The target is the antibiotic biosynthesis monooxygenase from Novosphingobium sp.

Target sequence: MITYIAHMRVRRENSDAYKALIDEMAANVQAHEPGVVFYESFISDSDPEAWVVIEVYRDEAAFKAHWETDYIRPSVERTKPLIEEGSLEIRRYVSP

Starting antibody Fv, numbered sequentially along each chain: VH: QVQLQESGPGLVAPSQSLSITCTVSGFSNILFDDNWVRQPPGKGLEWLGMIDFPDNIVYNSALKSRLSISKDNSKSQVFLKMNSLHTDDTARYYCARIDIFYKEYWGQGTTVTVSS VL: DIVLTQSPASLSASVGETVTITCRASGNIGKYLAWYQQKQGKSPQLLVYYASTLADGVPSRFSGSGSGTQYSLKINSLQPDDFGSYYCQHFDAPYTFGGGTKLEIK

The predicted pose of the binder on its target:
Amino acid sequence: MITYIAHMRVRRENSDAYKALIDEMAANVQAHEPGVVFYESFISDSDPEAWVVIEVYRDEAAFKAHWETDYIRPSVERTKPLIEEGSLEIRRYVSP
Amino acid sequence: QVQLQESGPGLVAPSQSLSITCTVSGFSNILFDDNWVRQPPGKGLEWLGMIDFPDNIVYNSALKSRLSISKDNSKSQVFLKMNSLHTDDTARYYCARIDIFYKEYWGQGTTVTVSS
Amino acid sequence: DIVLTQSPASLSASVGETVTITCRASGNIGKYLAWYQQKQGKSPQLLVYYASTLADGVPSRFSGSGSGTQYSLKINSLQPDDFGSYYCQHFDAPYTFGGGTKLEIK
């Protein structure tokens, strides 16, 4: 399995819009991408502007298929103004 | 501060191979496309190829038989190899990294001269 | 591969003028058209992607438009820093660049 953990900062005034976008993306993933094991967002309980999105893919092919969908790139473009500039950090992890 | 730096041979004889390394520092995201672009003196930009973040490799169709792109993520390096050089392969060679928000990071480029 | 034809190849204009550069594609490329600026001796810089979306930090006097096979970059109220070369790019792999337009100060 392959895990991507994306950290970003979202200002309080953008929280509802960002949550709605992530929920829309998660719904599309659930409907169309059987290779995605987990796809959800979380906020820090000590810093409500600190968000994480956790994505778990069964294998490399599932990850590639995710980015080949017709909805993920437009959705990412819509997140850009909602995320604090320069705050996005993404790390990749693999099963031991 | 994100920096890309190309390292290449400078001068190469015709029929030989060209190898260029792009070293990336200060970049914290792992979802990016890496591109190679060249520019002959006084001429326009020519895209050579890319390796995208799902690891697909695509080449300029006219040059595909002579090109090889690879990467080493543990060293933050991207590699370009071109075989069977001709004098009209003389150009400034750039690497460029493009993130998921279409922010681009370009190296300064390295000049490769293919001559006797 | 898509062939992009830019016009004009060169253009002279004065500070404060408005200019338009065109790019014609050999086939329908939809929204996958970008514009780059390159100042002499510097690396290219992205101005516009998805035909009309301005890249971060690009002044609003730049605008892209077009669809299908016909695209334009418009620069309102030219500033001294705007002189250089401009390239269109099809950015759905394999990528291609247009031949370029050199914008010179009159």

All structures and binding effects described here are predicted by computation rather than measured in the laboratory.

## Step 1: VH L31F

VH L31, in CDR-H1, lies against target Y4, W67 and I90. Swapping it for phenylalanine is predicted to impair binding severely, so the starting design remains the reference. The variant cannot be placed reliably on the target, and a rigid ring may simply not fit where the leucine does.

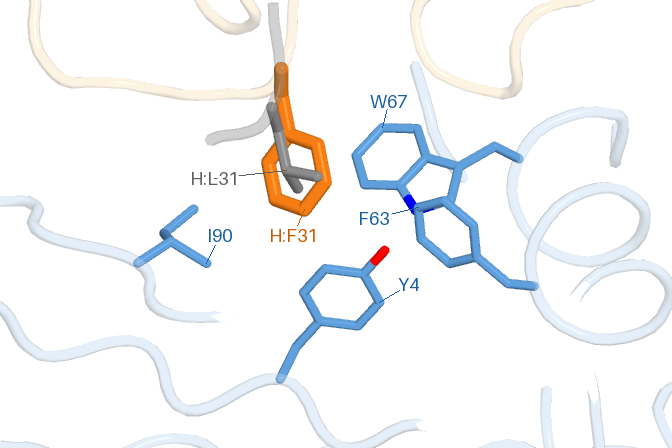
VH L31F near target Y4, F63, W67 and I90, with the old side chain gray, the new one orange and target residues blue. The close-ups each come from a single predicted structure, whose polar contacts are dashed; the discussion ignores those that don't recur across predictions.

## Step 2: VH F53Y

In CDR-H2, VH F53 rests on two helical aromatics, target F63 and W67. With tyrosine here, predicted affinity falls sharply and the swap is dropped. The new residue keeps F63 and hydrogen-bonds to target E60, but loses W67. Accommodating the hydroxyl probably costs more in packing than the bond returns.

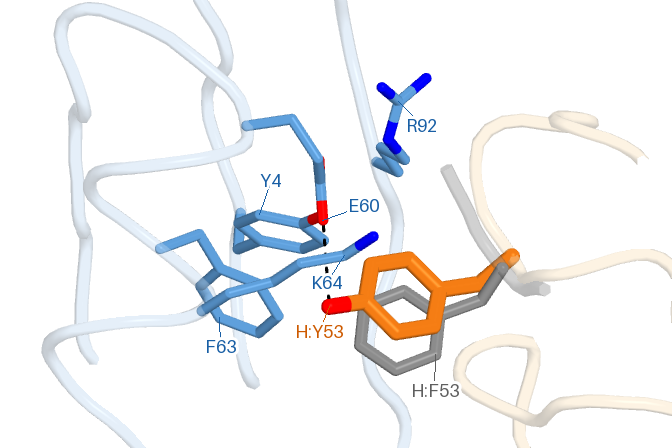
VH F53Y among target Y4, E60, F63, K64 and R92, with the old binder superposed on the new pose.

## Step 3: VH P54L

Next door, VH P54 touches only target K64. Leucine is expected to enhance affinity, and this design becomes the reference. It retains K64 and also reaches target F63 and W67, so the likely benefit is extra nonpolar surface buried against the same rings that VH F53 uses.

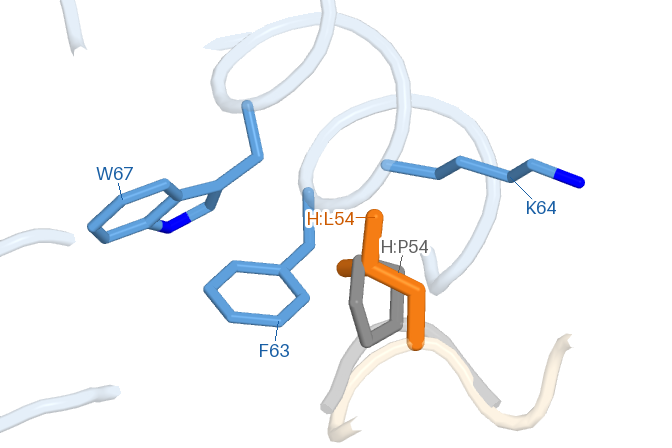
VH P54L with target F63, K64 and W67.

## Step 4: VH F101H

VH F101 in CDR-H3 contacts target V76, K80, I83 and L88, and its backbone hydrogen-bonds to K80. Histidine leaves predicted affinity essentially unchanged, and the reference stands. Only the K80 interactions survive, but neighboring VH I100 picks up target L88, which may compensate for the smaller, more polar ring.

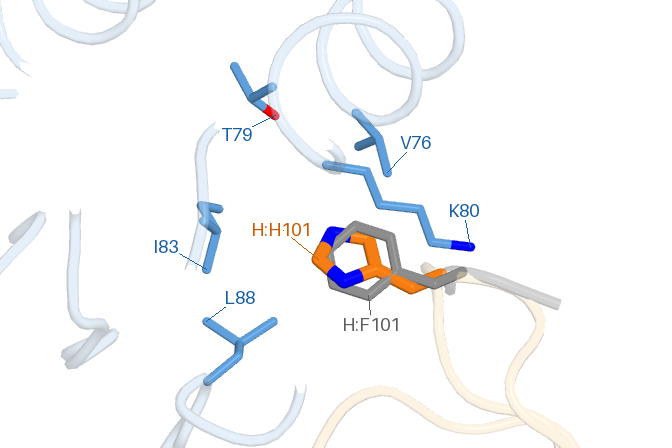
VH F101H beside target V76, T79, K80, I83 and L88.

## Step 5: VH N56K

VH N56, in CDR-H2, makes a hydrogen bond to target K64. The swap to lysine has no appreciable effect on predicted binding and is not kept. The lysine finds no lasting partner on the target, which suggests that this hydrogen bond is dispensable.

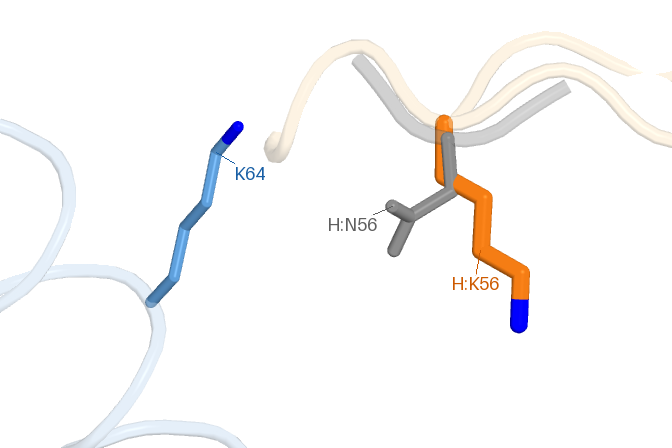
VH N56K and target K64.

## Step 6: VH F101V

Valine now replaces the VH F101 ring that spans target V76, K80, I83 and L88. This is expected to reduce affinity, so phenylalanine stays.

Valine touches just K80 and L88, without the backbone hydrogen bond, and VH I100 lets go of target V76. The light chain gains contacts, including a salt bridge from VL K31 and a hydrogen bond from VL Y50 to target E77, but these apparently fall short. Since histidine is tolerated, a ring's size or shape probably matters more here than hydrophobicity alone.

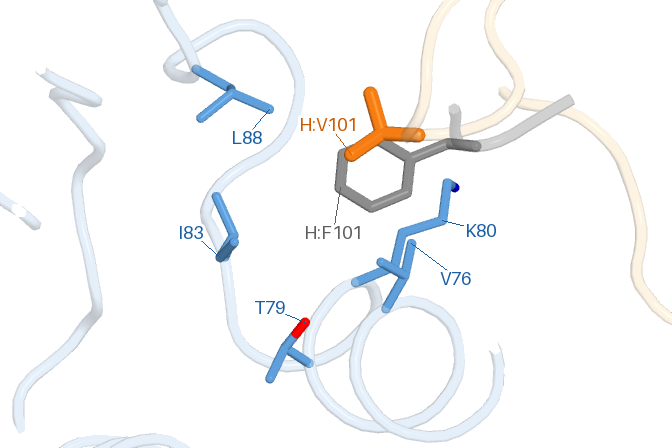
VH F101V with target V76, T79, K80, I83 and L88.

## Step 7: VH I30L

In the reference, VH I30 of CDR-H1 sits against the target's strand residues Y4 and I90. Predicted affinity holds about level with leucine, and the swap is not adopted. Leucine extends to target R91 and R92, but VH N29 loses target I90 and VH D55 comes near the like-charged target E60. The gains and losses may cancel.

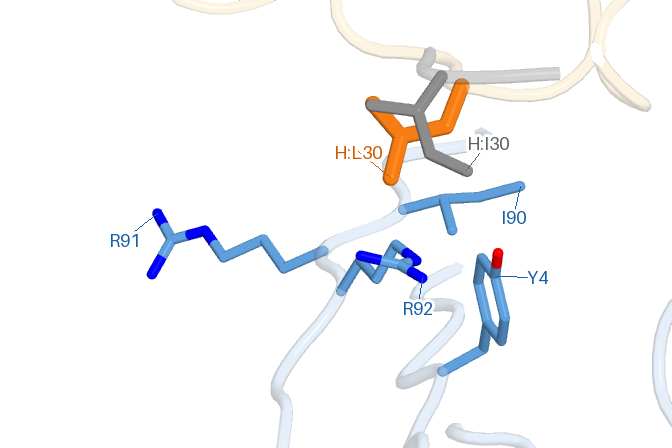
VH I30L alongside target Y4, I90, R91 and R92.

## Step 8: VH L31Y

VH L31, currently touching target W67 and I90, is changed to tyrosine. Predicted affinity drops steeply, and leucine is retained. Tyrosine keeps both partners and adds target F63, so the contacts alone do not explain the result. Taken with phenylalanine in step 1, it suggests that this spot between helix and strand suits an aromatic ring poorly.

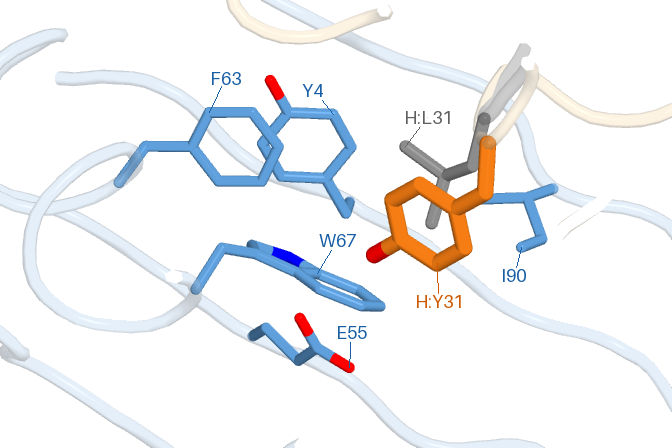
VH L31Y among target Y4, E55, F63, W67 and I90.

## Step 9: VH I100G

VH I100 in CDR-H3 leans on target V76 while its backbone hydrogen-bonds to target R73. Glycine is predicted to impair binding drastically and is discarded. No dependable binding arrangement emerges. Removing the side chain probably both empties a hydrophobic contact and loosens the loop.

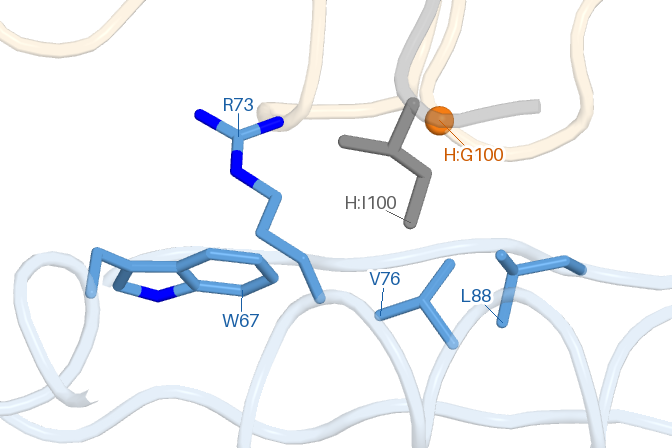
VH I100G near target W67, R73, V76 and L88.

## Step 10: VH N56I

This swap puts isoleucine in place of VH N56, the hydrogen-bond partner of target K64. Predicted affinity falls, leaving the reference as it is. Isoleucine makes no persistent target contact, but neither does the tolerated lysine, so the lost bond cannot be the whole explanation. Perhaps a branched, nonpolar residue is unsuited to this part of the loop.

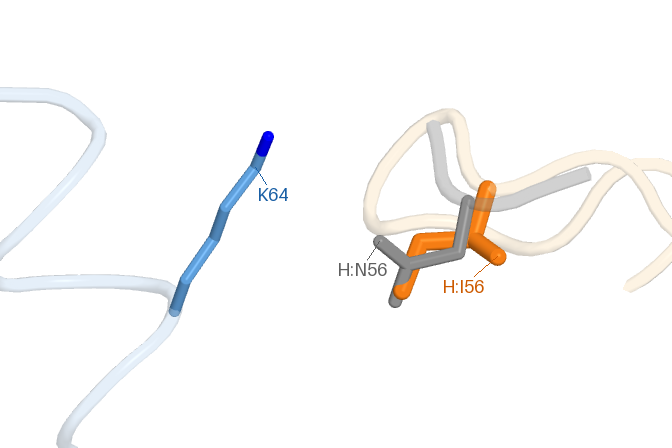
VH N56I and target K64.

## Step 11: VH N29Y + L54E

VH N29 in CDR-H1 touches target I90, and VH L54 covers target F63, K64 and W67. Changing them to tyrosine and glutamate is expected to reduce affinity greatly, and neither swap is kept. The modelled complex is too uncertain to read. A charge against the aromatic patch is one plausible cost and extra bulk beside the strand another, but the two cannot be separated.

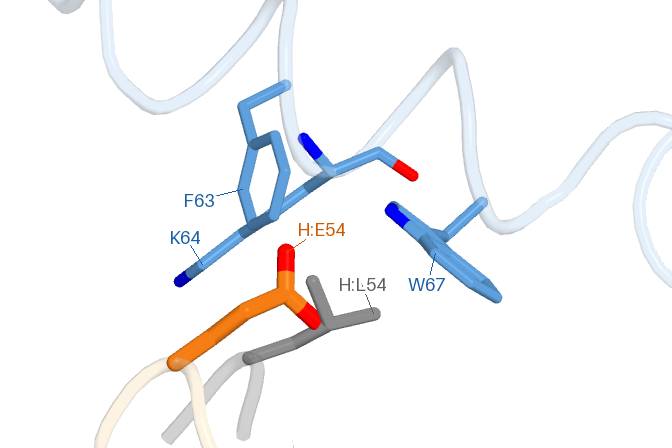
VH L54E with target F63, K64 and W67.

## Step 12: VH L54S + Y102F

Here serine replaces VH L54, which meets target F63, K64 and W67, and phenylalanine replaces CDR-H3 residue VH Y102, which hydrogen-bonds to target R73. The pair is predicted to impair binding and is set aside. Serine reaches only K64, as the original proline did, while phenylalanine lacks the hydroxyl and has no stable target contact. Either loss could be responsible.

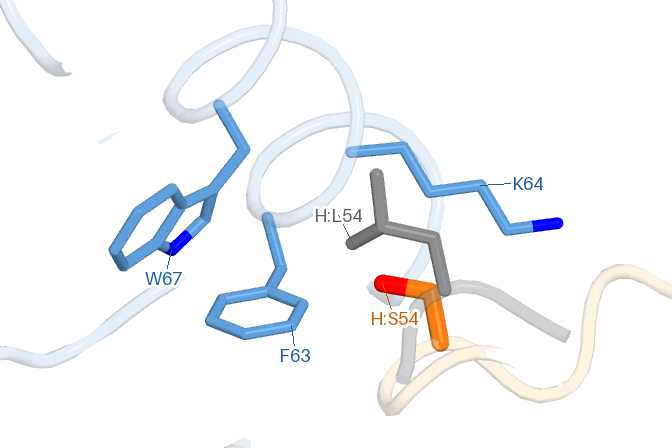
VH L54S beside target F63, K64 and W67.

## Step 13: VH F53Y

The tyrosine swap returns, now with VH L54 as its neighbor and VH F53 still contacting target F63 and W67. It is expected to reduce affinity, so the reference keeps phenylalanine. This time tyrosine holds W67 and loses F63. In both backgrounds it engages only one of the two rings, suggesting that the hydroxyl disturbs a close fit.

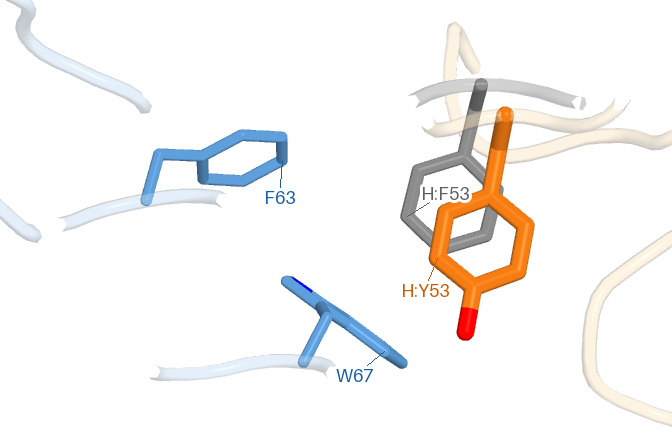
VH F53Y with target F63 and W67.

## Step 14: VH I100F

Phenylalanine takes the place of VH I100, with its contact to target V76 and backbone bond to target R73. Predicted affinity falls a long way, and isoleucine stays. The ring reaches target W67, V76, L88 and I90, yet the R73 bond disappears. The extra bulk may displace the loop, and with glycine also disfavored, the position seems to need an intermediate size.

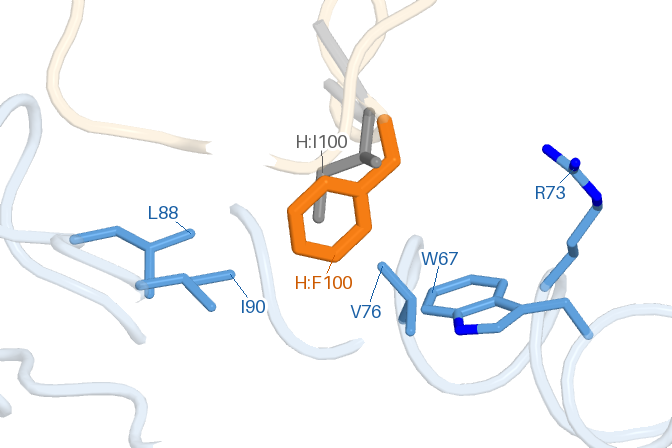
VH I100F among target W67, R73, V76, L88 and I90.

## Step 15: VH F53Y + K103H

VH F53, on target F63 and W67, becomes tyrosine, while VH K103 in CDR-H3, which only grazes target E85, becomes histidine. Together they are predicted to impair binding severely and are not carried forward.

Tyrosine again keeps only W67, and histidine merely brushes target K80 and E85. VH N29 loses target I90, although VL K31 gains a salt bridge to target E77. The predicted loss exceeds that for tyrosine alone in step 13, hinting that histidine adds a cost rather than rescuing it.

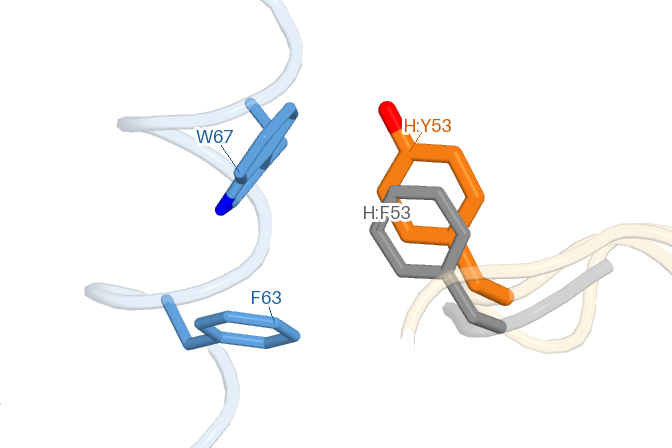
VH F53Y near target F63 and W67.

## Step 16: VH I30V

VH I30, against target Y4 and I90, is shortened by one carbon to valine. Predicted affinity rises, making this the new reference. Valine preserves both contacts, adds target R91 and forms a backbone-to-backbone hydrogen bond with I90. The smaller side chain probably lets CDR-H1 settle closer to the target strand, a pairing that leucine does not gain.

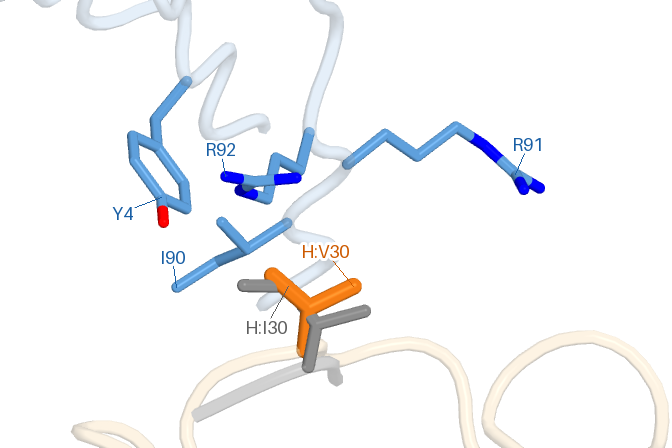
VH I30V with target Y4, I90, R91 and R92.

## Step 17: VH S28T + F32L

Both swaps lie in CDR-H1. VH S28 touches target E89 and pairs its backbone with that of target I90, whereas VH F32 has no consistent target contact. The combination is predicted to improve binding and becomes the reference.

Threonine keeps the serine's interactions, leucine remains off the target, and VH V30 loses target R91, so the contacts do not account for the gain. Threonine's preference for extended backbone could help, or leucine could alter the loop's internal packing, but neither swap is tested alone.

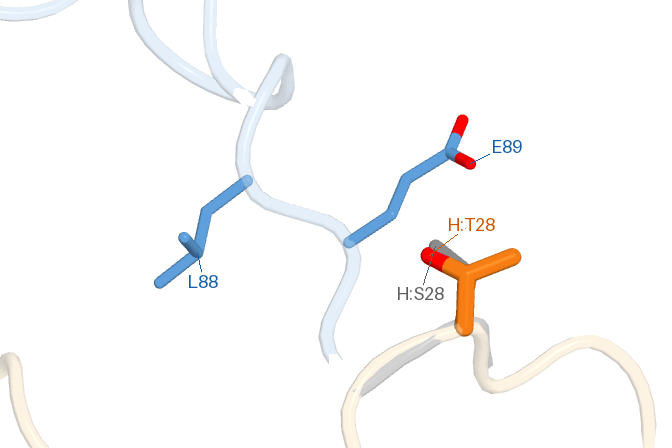
VH S28T beside target L88 and E89.

## Step 18: VH V30I + F53N

VH V30, which contacts target Y4 and I90 and bonds to the I90 backbone, reverts to isoleucine, and VH F53, on target F63 and W67, becomes asparagine. This is expected to reduce affinity sharply, so the reference is unchanged.

Isoleucine reaches target R92 but loses the backbone bond, and asparagine scarcely meets the two rings. Elsewhere, VH L31 loses target Y4 and VH F101 gains target T79. Undoing step 16 and removing the aromatic packing probably both contribute, in unknown proportion.

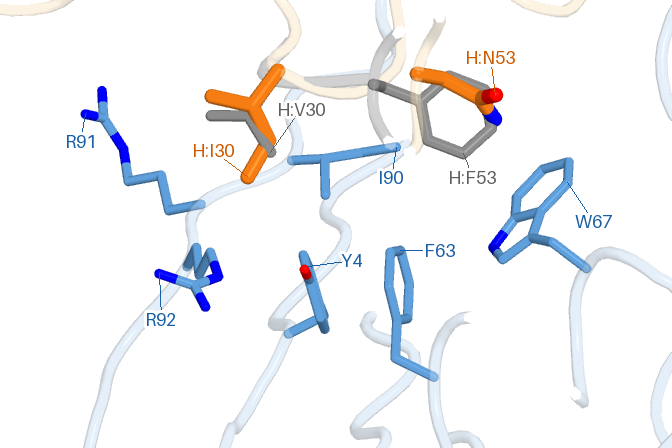
VH V30I + F53N with target Y4, F63, W67, I90, R91 and R92.

## What the predictions favor

The best design comes from step 17 and carries VH S28T + I30V + F32L + P54L. Its interface is modelled with confidence, and its predicted affinity is far above that of the start.

Final design: VH: QVQLQESGPGLVAPSQSLSITCTVSGFTNVLLDDNWVRQPPGKGLEWLGMIDFLDNIVYNSALKSRLSISKDNSKSQVFLKMNSLHTDDTARYYCARIDIFYKEYWGQGTTVTVSS VL: DIVLTQSPASLSASVGETVTITCRASGNIGKYLAWYQQKQGKSPQLLVYYASTLADGVPSRFSGSGSGTQYSLKINSLQPDDFGSYYCQHFDAPYTFGGGTKLEIK

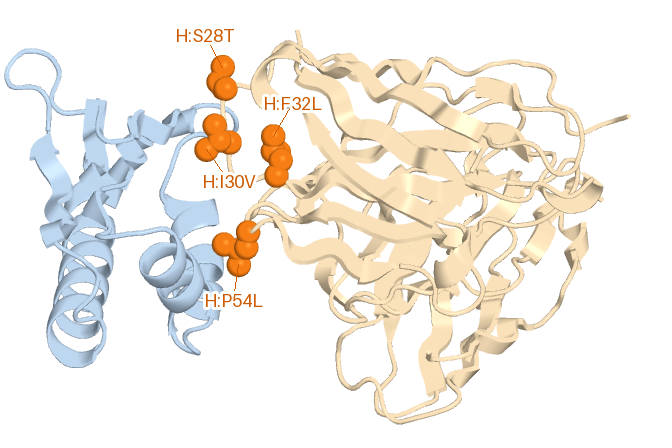
The whole final complex, with the target pale blue, the binder pale orange and side chains that differ from the start as orange spheres.

The predictions favor a binder that combines backbone pairing with closely sized hydrophobic side chains. Along the target strand, VH T28 and V30 hydrogen-bond to the I90 backbone, with compact valine preferred at VH 30. VH L31 bridges target Y4, W67 and I90 and is best left aliphatic. The helical patch of target F63, K64 and W67 favors phenylalanine at VH 53 and leucine at VH 54.

In CDR-H3, VH 100 favors a medium-sized isoleucine against target W67 and V76, with its backbone bonded to target R73. VH 101 favors a ring beside target K80, with phenylalanine also covering target V76, I83 and L88. VH 56 accepts asparagine or lysine. The light chain, never varied, adds polar contacts from VL Y50 to target E77 and from VL D56 to target K80, though D56 also sits near the like-charged target E85.

The swaps to avoid, on these predictions, are aromatics at VH 31, tyrosine at VH 53, isoleucine at VH 56, glycine or phenylalanine at VH 100, and valine at VH 101. Polar residues at VH 54 and asparagine at VH 53 are also suspect, though seen only in combinations. Reaching more target residues is not enough when the side chain fits poorly or costs a backbone hydrogen bond.